# A nanobody against chloramphenicol acetyltransferase

This site on a Cytophagales chloramphenicol acetyltransferase poses a mixed chemical problem: charged and polar side chains lie among aromatic rings and prolines, so a binder must cover greasy surface without stranding polar groups. The structures and binding effects described here come from computation, not experiment.

Target sequence: MGYKYLNIEKWSRKDHFLFFSKFEEPFFGICSRVDCTKAIQTCKNNGYSFFQFYLHACLQAVNSIIDFRYRIQEGKVLVYDEIGASSTVNRPNGTFGFSYIPFERDFIQFSSQTTTILEEVRNSKELLPSGSADNVIHFSVLPWLDFTSVSHARPFSAEDSCPKITIGKVIEHNGKSSFAVSIHAHHALMDGYHIGLFVEAFQNQLDS

Starting nanobody: EVQLVESGGGLVQAGGSLRLSCVASGIILSLSAMAWYRQPPGNERDWVATIESGRPFYADSVKGRFTVSRDNAKNTLYLQMNSLEPEDTATYYCWDGDDGIWGQGTLVTVSS

This is the structural model for those sequences.
Amino acid sequence: MGYKYLNIEKWSRKDHFLFFSKFEEPFFGICSRVDCTKAIQTCKNNGYSFFQFYLHACLQAVNSIIDFRYRIQEGKVLVYDEIGASSTVNRPNGTFGFSYIPFERDFIQFSSQTTTILEEVRNSKELLPSGSADNVIHFSVLPWLDFTSVSHARPFSAEDSCPKITIGKVIEHNGKSSFAVSIHAHHALMDGYHIGLFVEAFQNQLDS
Amino acid sequence: EVQLVESGGGLVQAGGSLRLSCVASGIILSLSAMAWYRQPPGNERDWVATIESGRPFYADSVKGRFTVSRDNAKNTLYLQMNSLEPEDTATYYCWDGDDGIWGQGTLVTVSS
Repeated sequence: MGYKYLNIEKWSRKDHFLFFSKFEEPFFGICSRVDCTKAIQTCKNNGYSFFQFYLHACLQAVNSIIDFRYRIQEGKVLVYDEIGASSTVNRPNGTFGFSYIPFERDFIQFSSQTTTILEEVRNSKELLPSGSADNVIHFSVLPWLDFTSVSHARPFSAEDSCPKITIGKVIEHNGKSSFAVSIHAHHALMDGYHIGLFVEAFQNQLDS
Repeated sequence: EVQLVESGGGLVQAGGSLRLSCVASGIILSLSAMAWYRQPPGNERDWVATIESGRPFYADSVKGRFTVSRDNAKNTLYLQMNSLEPEDTATYYCWDGDDGIWGQGTLVTVSS
């Protein structure tokens, strides 16, 4: 298991952690928009899956910001070395399944592993083919909606601190392409500042 | 508007070949996970083949006989079906897994 405990007593956000940990609804949500024009062109030129490309870009951004690697467990804060994705996957019967997609820094290796995982989930009838884990972001795509905001169904659980990231419909206008990105995060672990860092890193990764 | 239109179905004798086509409009086919499914008469819809990031995958029942491919310039997905058997008789559907969109299907009938 690749994690360490955060020393909360020396953490600059100790008081914020204690304050927001008392909230019944501690998640906050921010919706932003990113340009995917270059990402689409890169995928067309190389034969890449666009979904896998932007999921990889998202995980690169997540893994570059330590606060996105924090998780709450039994009143303690874990810092994971690496964060993967628990992603929704469309199924042919109009439902969805969940996949666990580990992170790989090299995109080609990531894409090879992810393609195999997605194929298994698409043809499985189980909702959760792999067990639950908290070293993930919860990743979903609403390819039919150019949304302006998102809210999530969440169980009442003190243990859910995984960020929730949702990608909207690709919109093309005047030769540029973009999509909405919604980020919901546990406020005990981060603030809007960290979401701003994420959006900037994600944009940079989409353009690289 | 996103559309997938299949063609190439028909009646063929056992041992014969057919090539199915699926032309996409409103999307760039190469960016998506694309698949072929089939529904035999009176049965559930079964997976046949997928192509994603240039990698093909096949159901065991069609391995070595069927080939999935695509032509990005024509925005078209193909299913080459060789050594056809009566059990391959079905309506064949194209599916865009990323967008959750189906084509209307093309009927393949394999006679003995």

Numbering runs sequentially along each chain, without an antibody scheme. Every mutation is in the binder, and each design is built on and compared with the running best, initially the starting nanobody.

## CDR2 and CDR1 against the helices

The first design changes T to S at position 50 and E to Y at position 52. T50 hydrogen-bonds to target E119, while E52 contacts target Q52 and T115 and forms a salt bridge with R122. The predicted binding verdict is strongly unfavorable. No reliable pose emerges; losing the charge pair may matter, but the mutations are not separated.

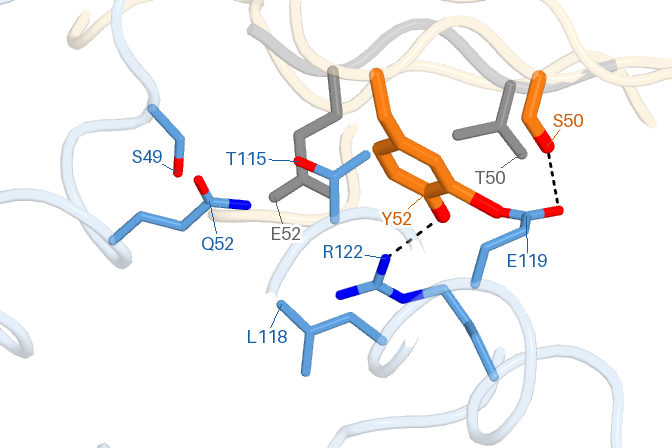
T to S at 50 and E to Y at 52 near target E119 and R122, with old side chains gray, new ones orange and target residues blue. These views use one predicted model apiece and draw its polar contacts as dashes; the description keeps to bonds found in a majority of the models.

Next is I to V at position 28, where CDR1 rests against target K44. With valine present, the modelled hold loosens sharply. V28 finds no stable partner and binder L31 loses target F50, suggesting that isoleucine's extra carbon helps seat the loop.

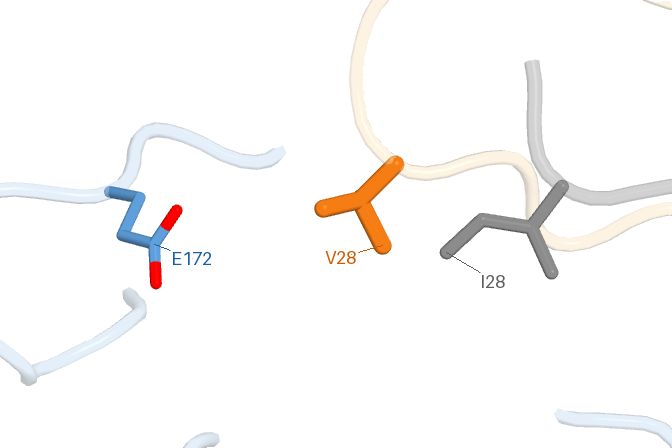
I to V at 28, with the old binder laid onto the new pose and target E172 drawn.

E to D at position 52 shortens the acid that meets target Q52, T115 and R122. The predicted interaction benefits, making this the running best. D52 keeps the salt bridge and T115 contact, though not the Q52 hydrogen bond. A shorter acid may hold the same charge pair with less flexibility to give up.

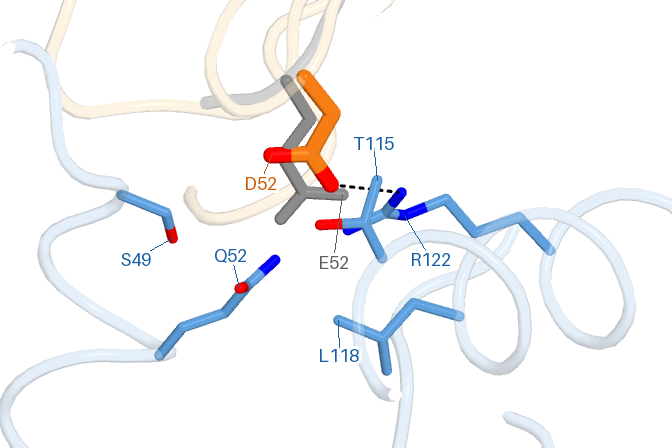
E to D at 52 among target Q52, T115 and R122.

## CDR3 at the target's loop

D to F at position 99 replaces a residue that only grazes target N90, P143 and W144. This seems to help predicted binding and is carried forward. F99 lies against P143 and makes a backbone hydrogen bond to W144. An aromatic ring against proline plausibly outweighs the loss of binder D98's salt bridge to target R122.

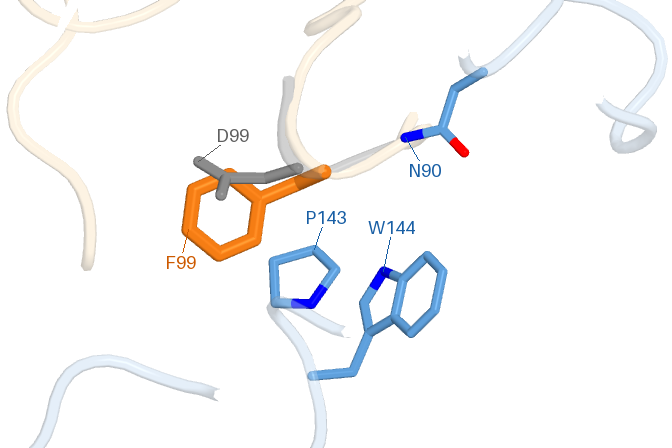
D to F at 99 beside target N90, P143 and W144.

## The CDR2 turn

G to R at position 54 adds a long side chain where glycine brushes target G47. The computed verdict is strongly unfavorable. R54 finds no lasting contact, the pose shifts, and binder D52 approaches the like charge of target E119. The turn may need glycine's backbone freedom.

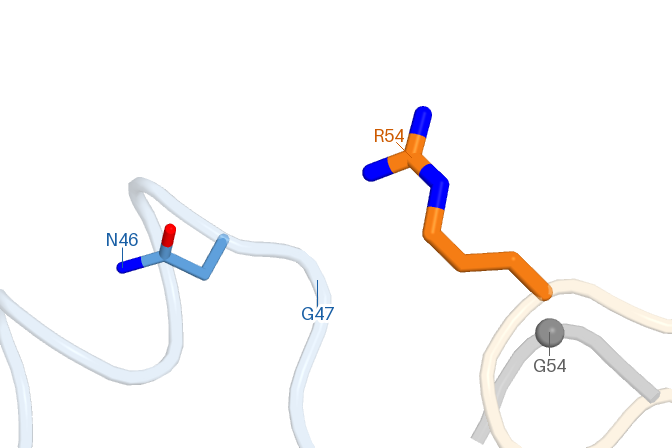
G to R at 54 near target N46 and G47.

S to M at position 53 replaces a serine that hydrogen-bonds to target Q52. With methionine there, the predicted hold weakens greatly. The binder has no dependable placement, perhaps because the side chain is too bulky.

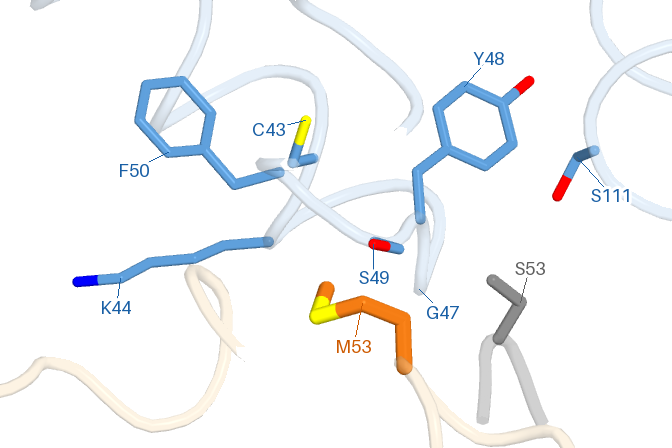
S to M at 53 near target G47, Y48, S49 and F50.

Another design pairs S to G at position 53 with G to R at position 54, altering those same contacts with target Q52 and G47. The modelled interaction suffers badly. R54 makes a backbone hydrogen bond to G47, but binder R55 loses its bonds to target S112 and T116. Arginine is the likelier cause, given its effect alone.

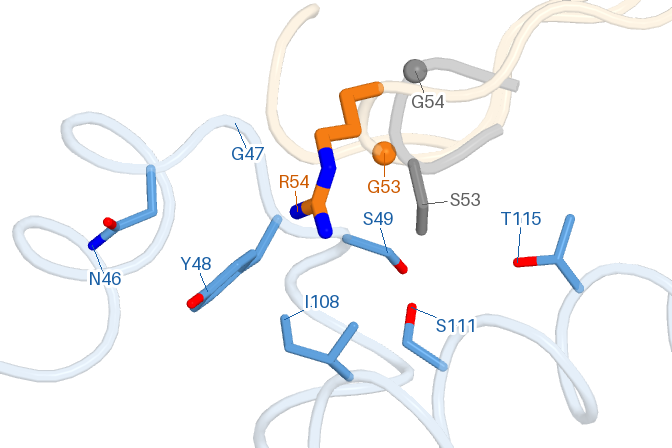
S to G at 53 and G to R at 54 near target G47, Y48 and S49.

S to G at position 53 now comes with F to L at position 57, exchanging the serine bonded to target Q52 and the ring resting on T115 and E119. The pair seems to help predicted binding and joins the running best. G53 skims target G47 through S49, L57 keeps the ring's partners, and binder R55 switches its hydrogen bonds to target S111 and the I108 backbone. Smaller residues may let the loop settle, though neither earns separate credit.

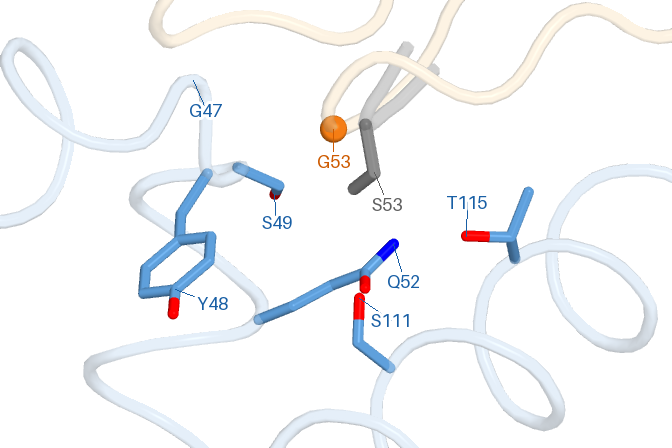
S to G at 53 near target G47, Y48, S49 and Q52.

R to L at position 55 replaces the arginine that bonds to target I108 and S111 and lies along S112 and T115. The predicted verdict is unfavorable. L55 only brushes T115, probably because it lacks both the reach and the hydrogen-bond donors this polar patch accepts.

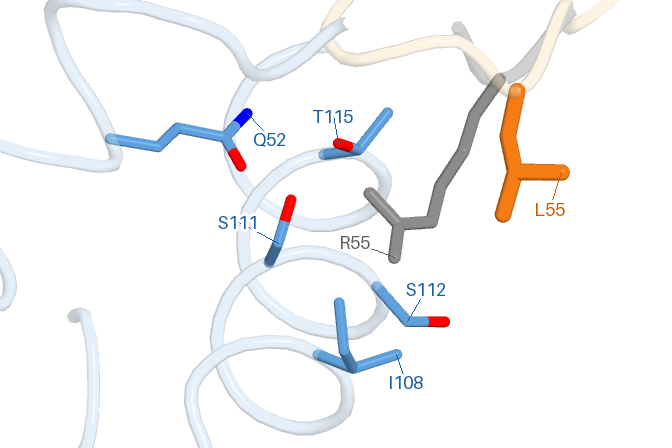
R to L at 55 beside target I108, S111, S112 and T115.

## CDR3 and its neighboring loops

G to K at position 100 changes a residue in faint contact with target N90. With lysine present, the expected hold loosens sharply. K100 rests against N90, but CDR1 loses target C43 and K44. The added side chain may tilt the binder at the expense of its other contacts.

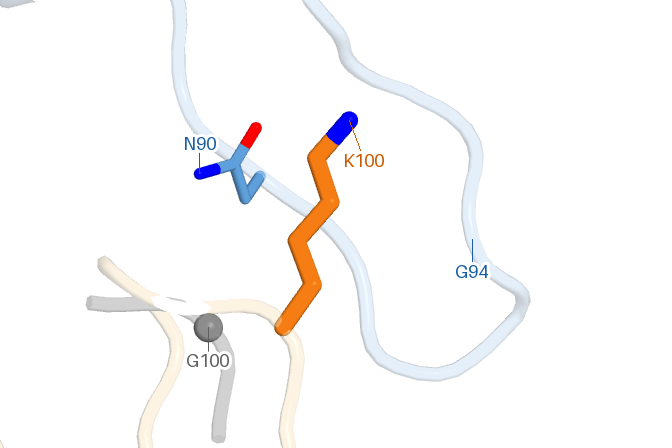
G to K at 100 near target N90 and G94.

L to F at position 31 accompanies D to L at position 52. L31 sits against target C43, K44 and F50, with a backbone hydrogen bond to F50; D52 now bonds to target Q52 as well as R122. The predicted interaction suffers heavily, and no trustworthy pose remains. Crowding at 31 or the missing acid could each be responsible.

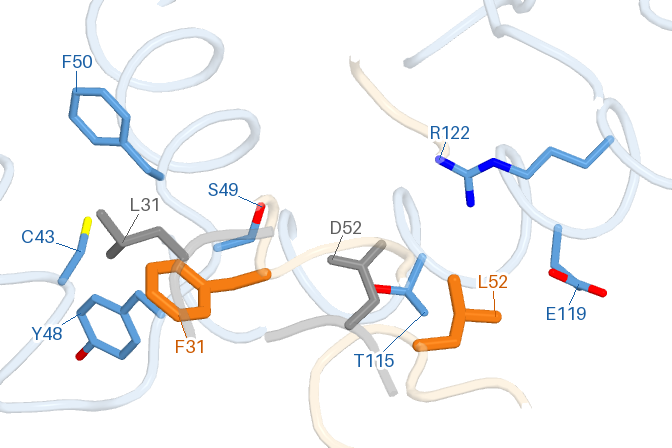
L to F at 31 and D to L at 52 near target C43, F50 and R122.

W to Q at position 95 comes with G to Y at position 100. W95 spans target N90, R91, P92 and R122, while G100 grazes N90. The pair seems to hurt computed binding severely. In a different pose, Q95 has no consistent partner, and Y100 meets target I40, F50, V170 and E172. These contacts apparently cannot replace the original fit, and either mutation may drive the move.

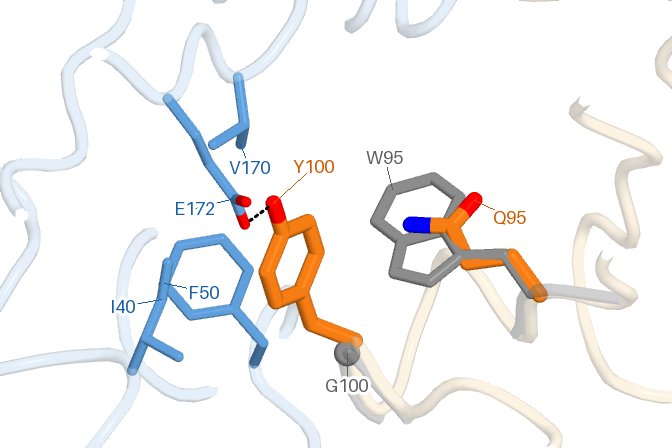
W to Q at 95 and G to Y at 100, with the old binder laid onto the new pose near target I40, F50, V170 and E172.

D to H at position 52 and G to L at position 97 alter the acid paired with target Q52 and R122 and the glycine whose backbone bonds to target N90. The predicted verdict is strongly unfavorable. The pose becomes uncertain, possibly through lost charge, a constrained CDR3 or both.

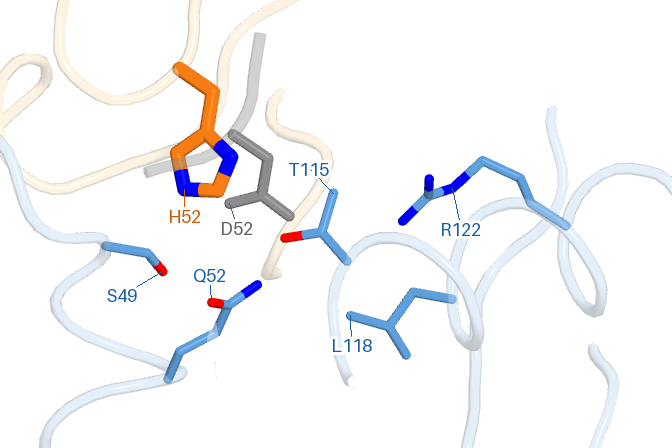
D to H at 52 near target Q52, T115 and R122.

G to F at position 53 puts a ring where glycine skims target G47 through S49. With it present, the modelled hold loosens drastically. No convincing pose forms, which, as with methionine, suggests too little room.

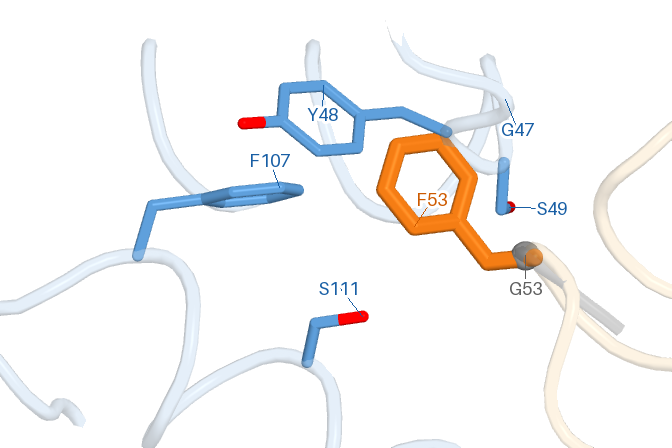
G to F at 53, with the variant laid onto the earlier pose near target G47, Y48 and S49.

L to R at position 31 and G to D at position 97 put charges at the contacts with target C43, K44 and F50, and with N90, respectively. The predicted interaction suffers greatly. D97 keeps its backbone bond and gains a salt bridge to target R122, but R31 retains only side-chain contact with F50, and binder F99 loses its bond to target W144. The new charge pair apparently cannot offset the disturbed packing.

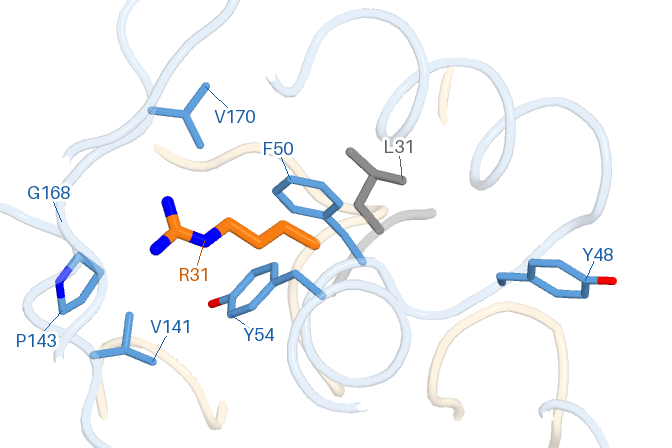
L to R at 31 near target Y48, F50 and P143.

A to G at position 33 removes a methyl group that just reaches target R122. This seems to hurt predicted binding greatly. G33 holds no contact, and binder R55 loses its hydrogen bonds to target I108 and S111. So light a contact hardly explains the drop; alanine may support the binder's own shape.

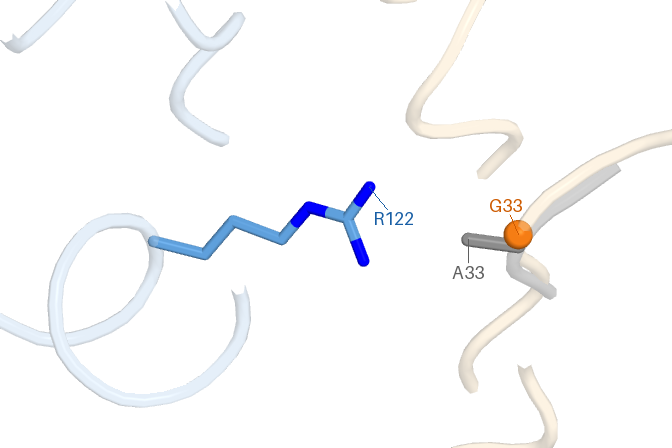
A to G at 33 beside target R122.

D to I at position 98 changes a residue whose backbone bonds to target N90. The computed verdict is strongly unfavorable. I98 keeps that bond and reaches target F51 and P143, but binder L31 loses C43, K44 and its backbone bond to F50. The new hydrophobic contact may pull CDR1 out of place.

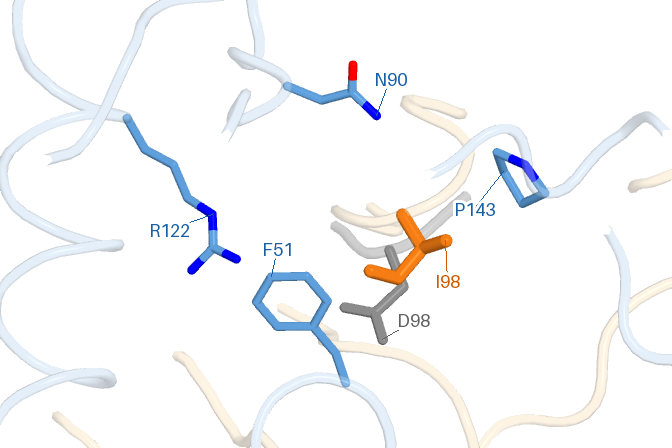
D to I at 98 among target F51, N90 and P143.

## The assembled interface

The overall best carries E to D at position 52, S to G at 53, F to L at 57 and D to F at 99. Its interface is confidently modelled, and its predicted binding is far better than the starting nanobody's.

Final nanobody: EVQLVESGGGLVQAGGSLRLSCVASGIILSLSAMAWYRQPPGNERDWVATIDGGRPLYADSVKGRFTVSRDNAKNTLYLQMNSLEPEDTATYYCWDGDFGIWGQGTLVTVSS

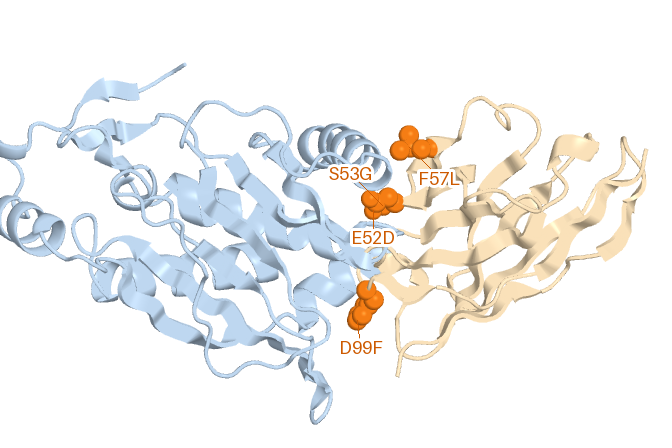
The whole final complex, with the target pale blue, the binder pale orange and side chains that differ from the start as orange spheres.

The predictions favor aliphatic I28 and L31 against target C43, K44 and F50, a short acid at 52 facing target R122, and arginine at 55 bonding to target I108 and S111. In CDR3 they favor W95 across target N90 through P92, backbone bonds from G97 and D98 to N90, and an aromatic ring at 99 against target P143. Binder W47, T50 and L57 cover target E119, while framework Y37 and W102 meet P92, though none of these is varied alone.

The predictions also favor keeping A33, a small residue at 53, and glycine at 54 and 100. They argue against bulk in the CDR2 turn, and against adding CDR3 contacts that unseat CDR1.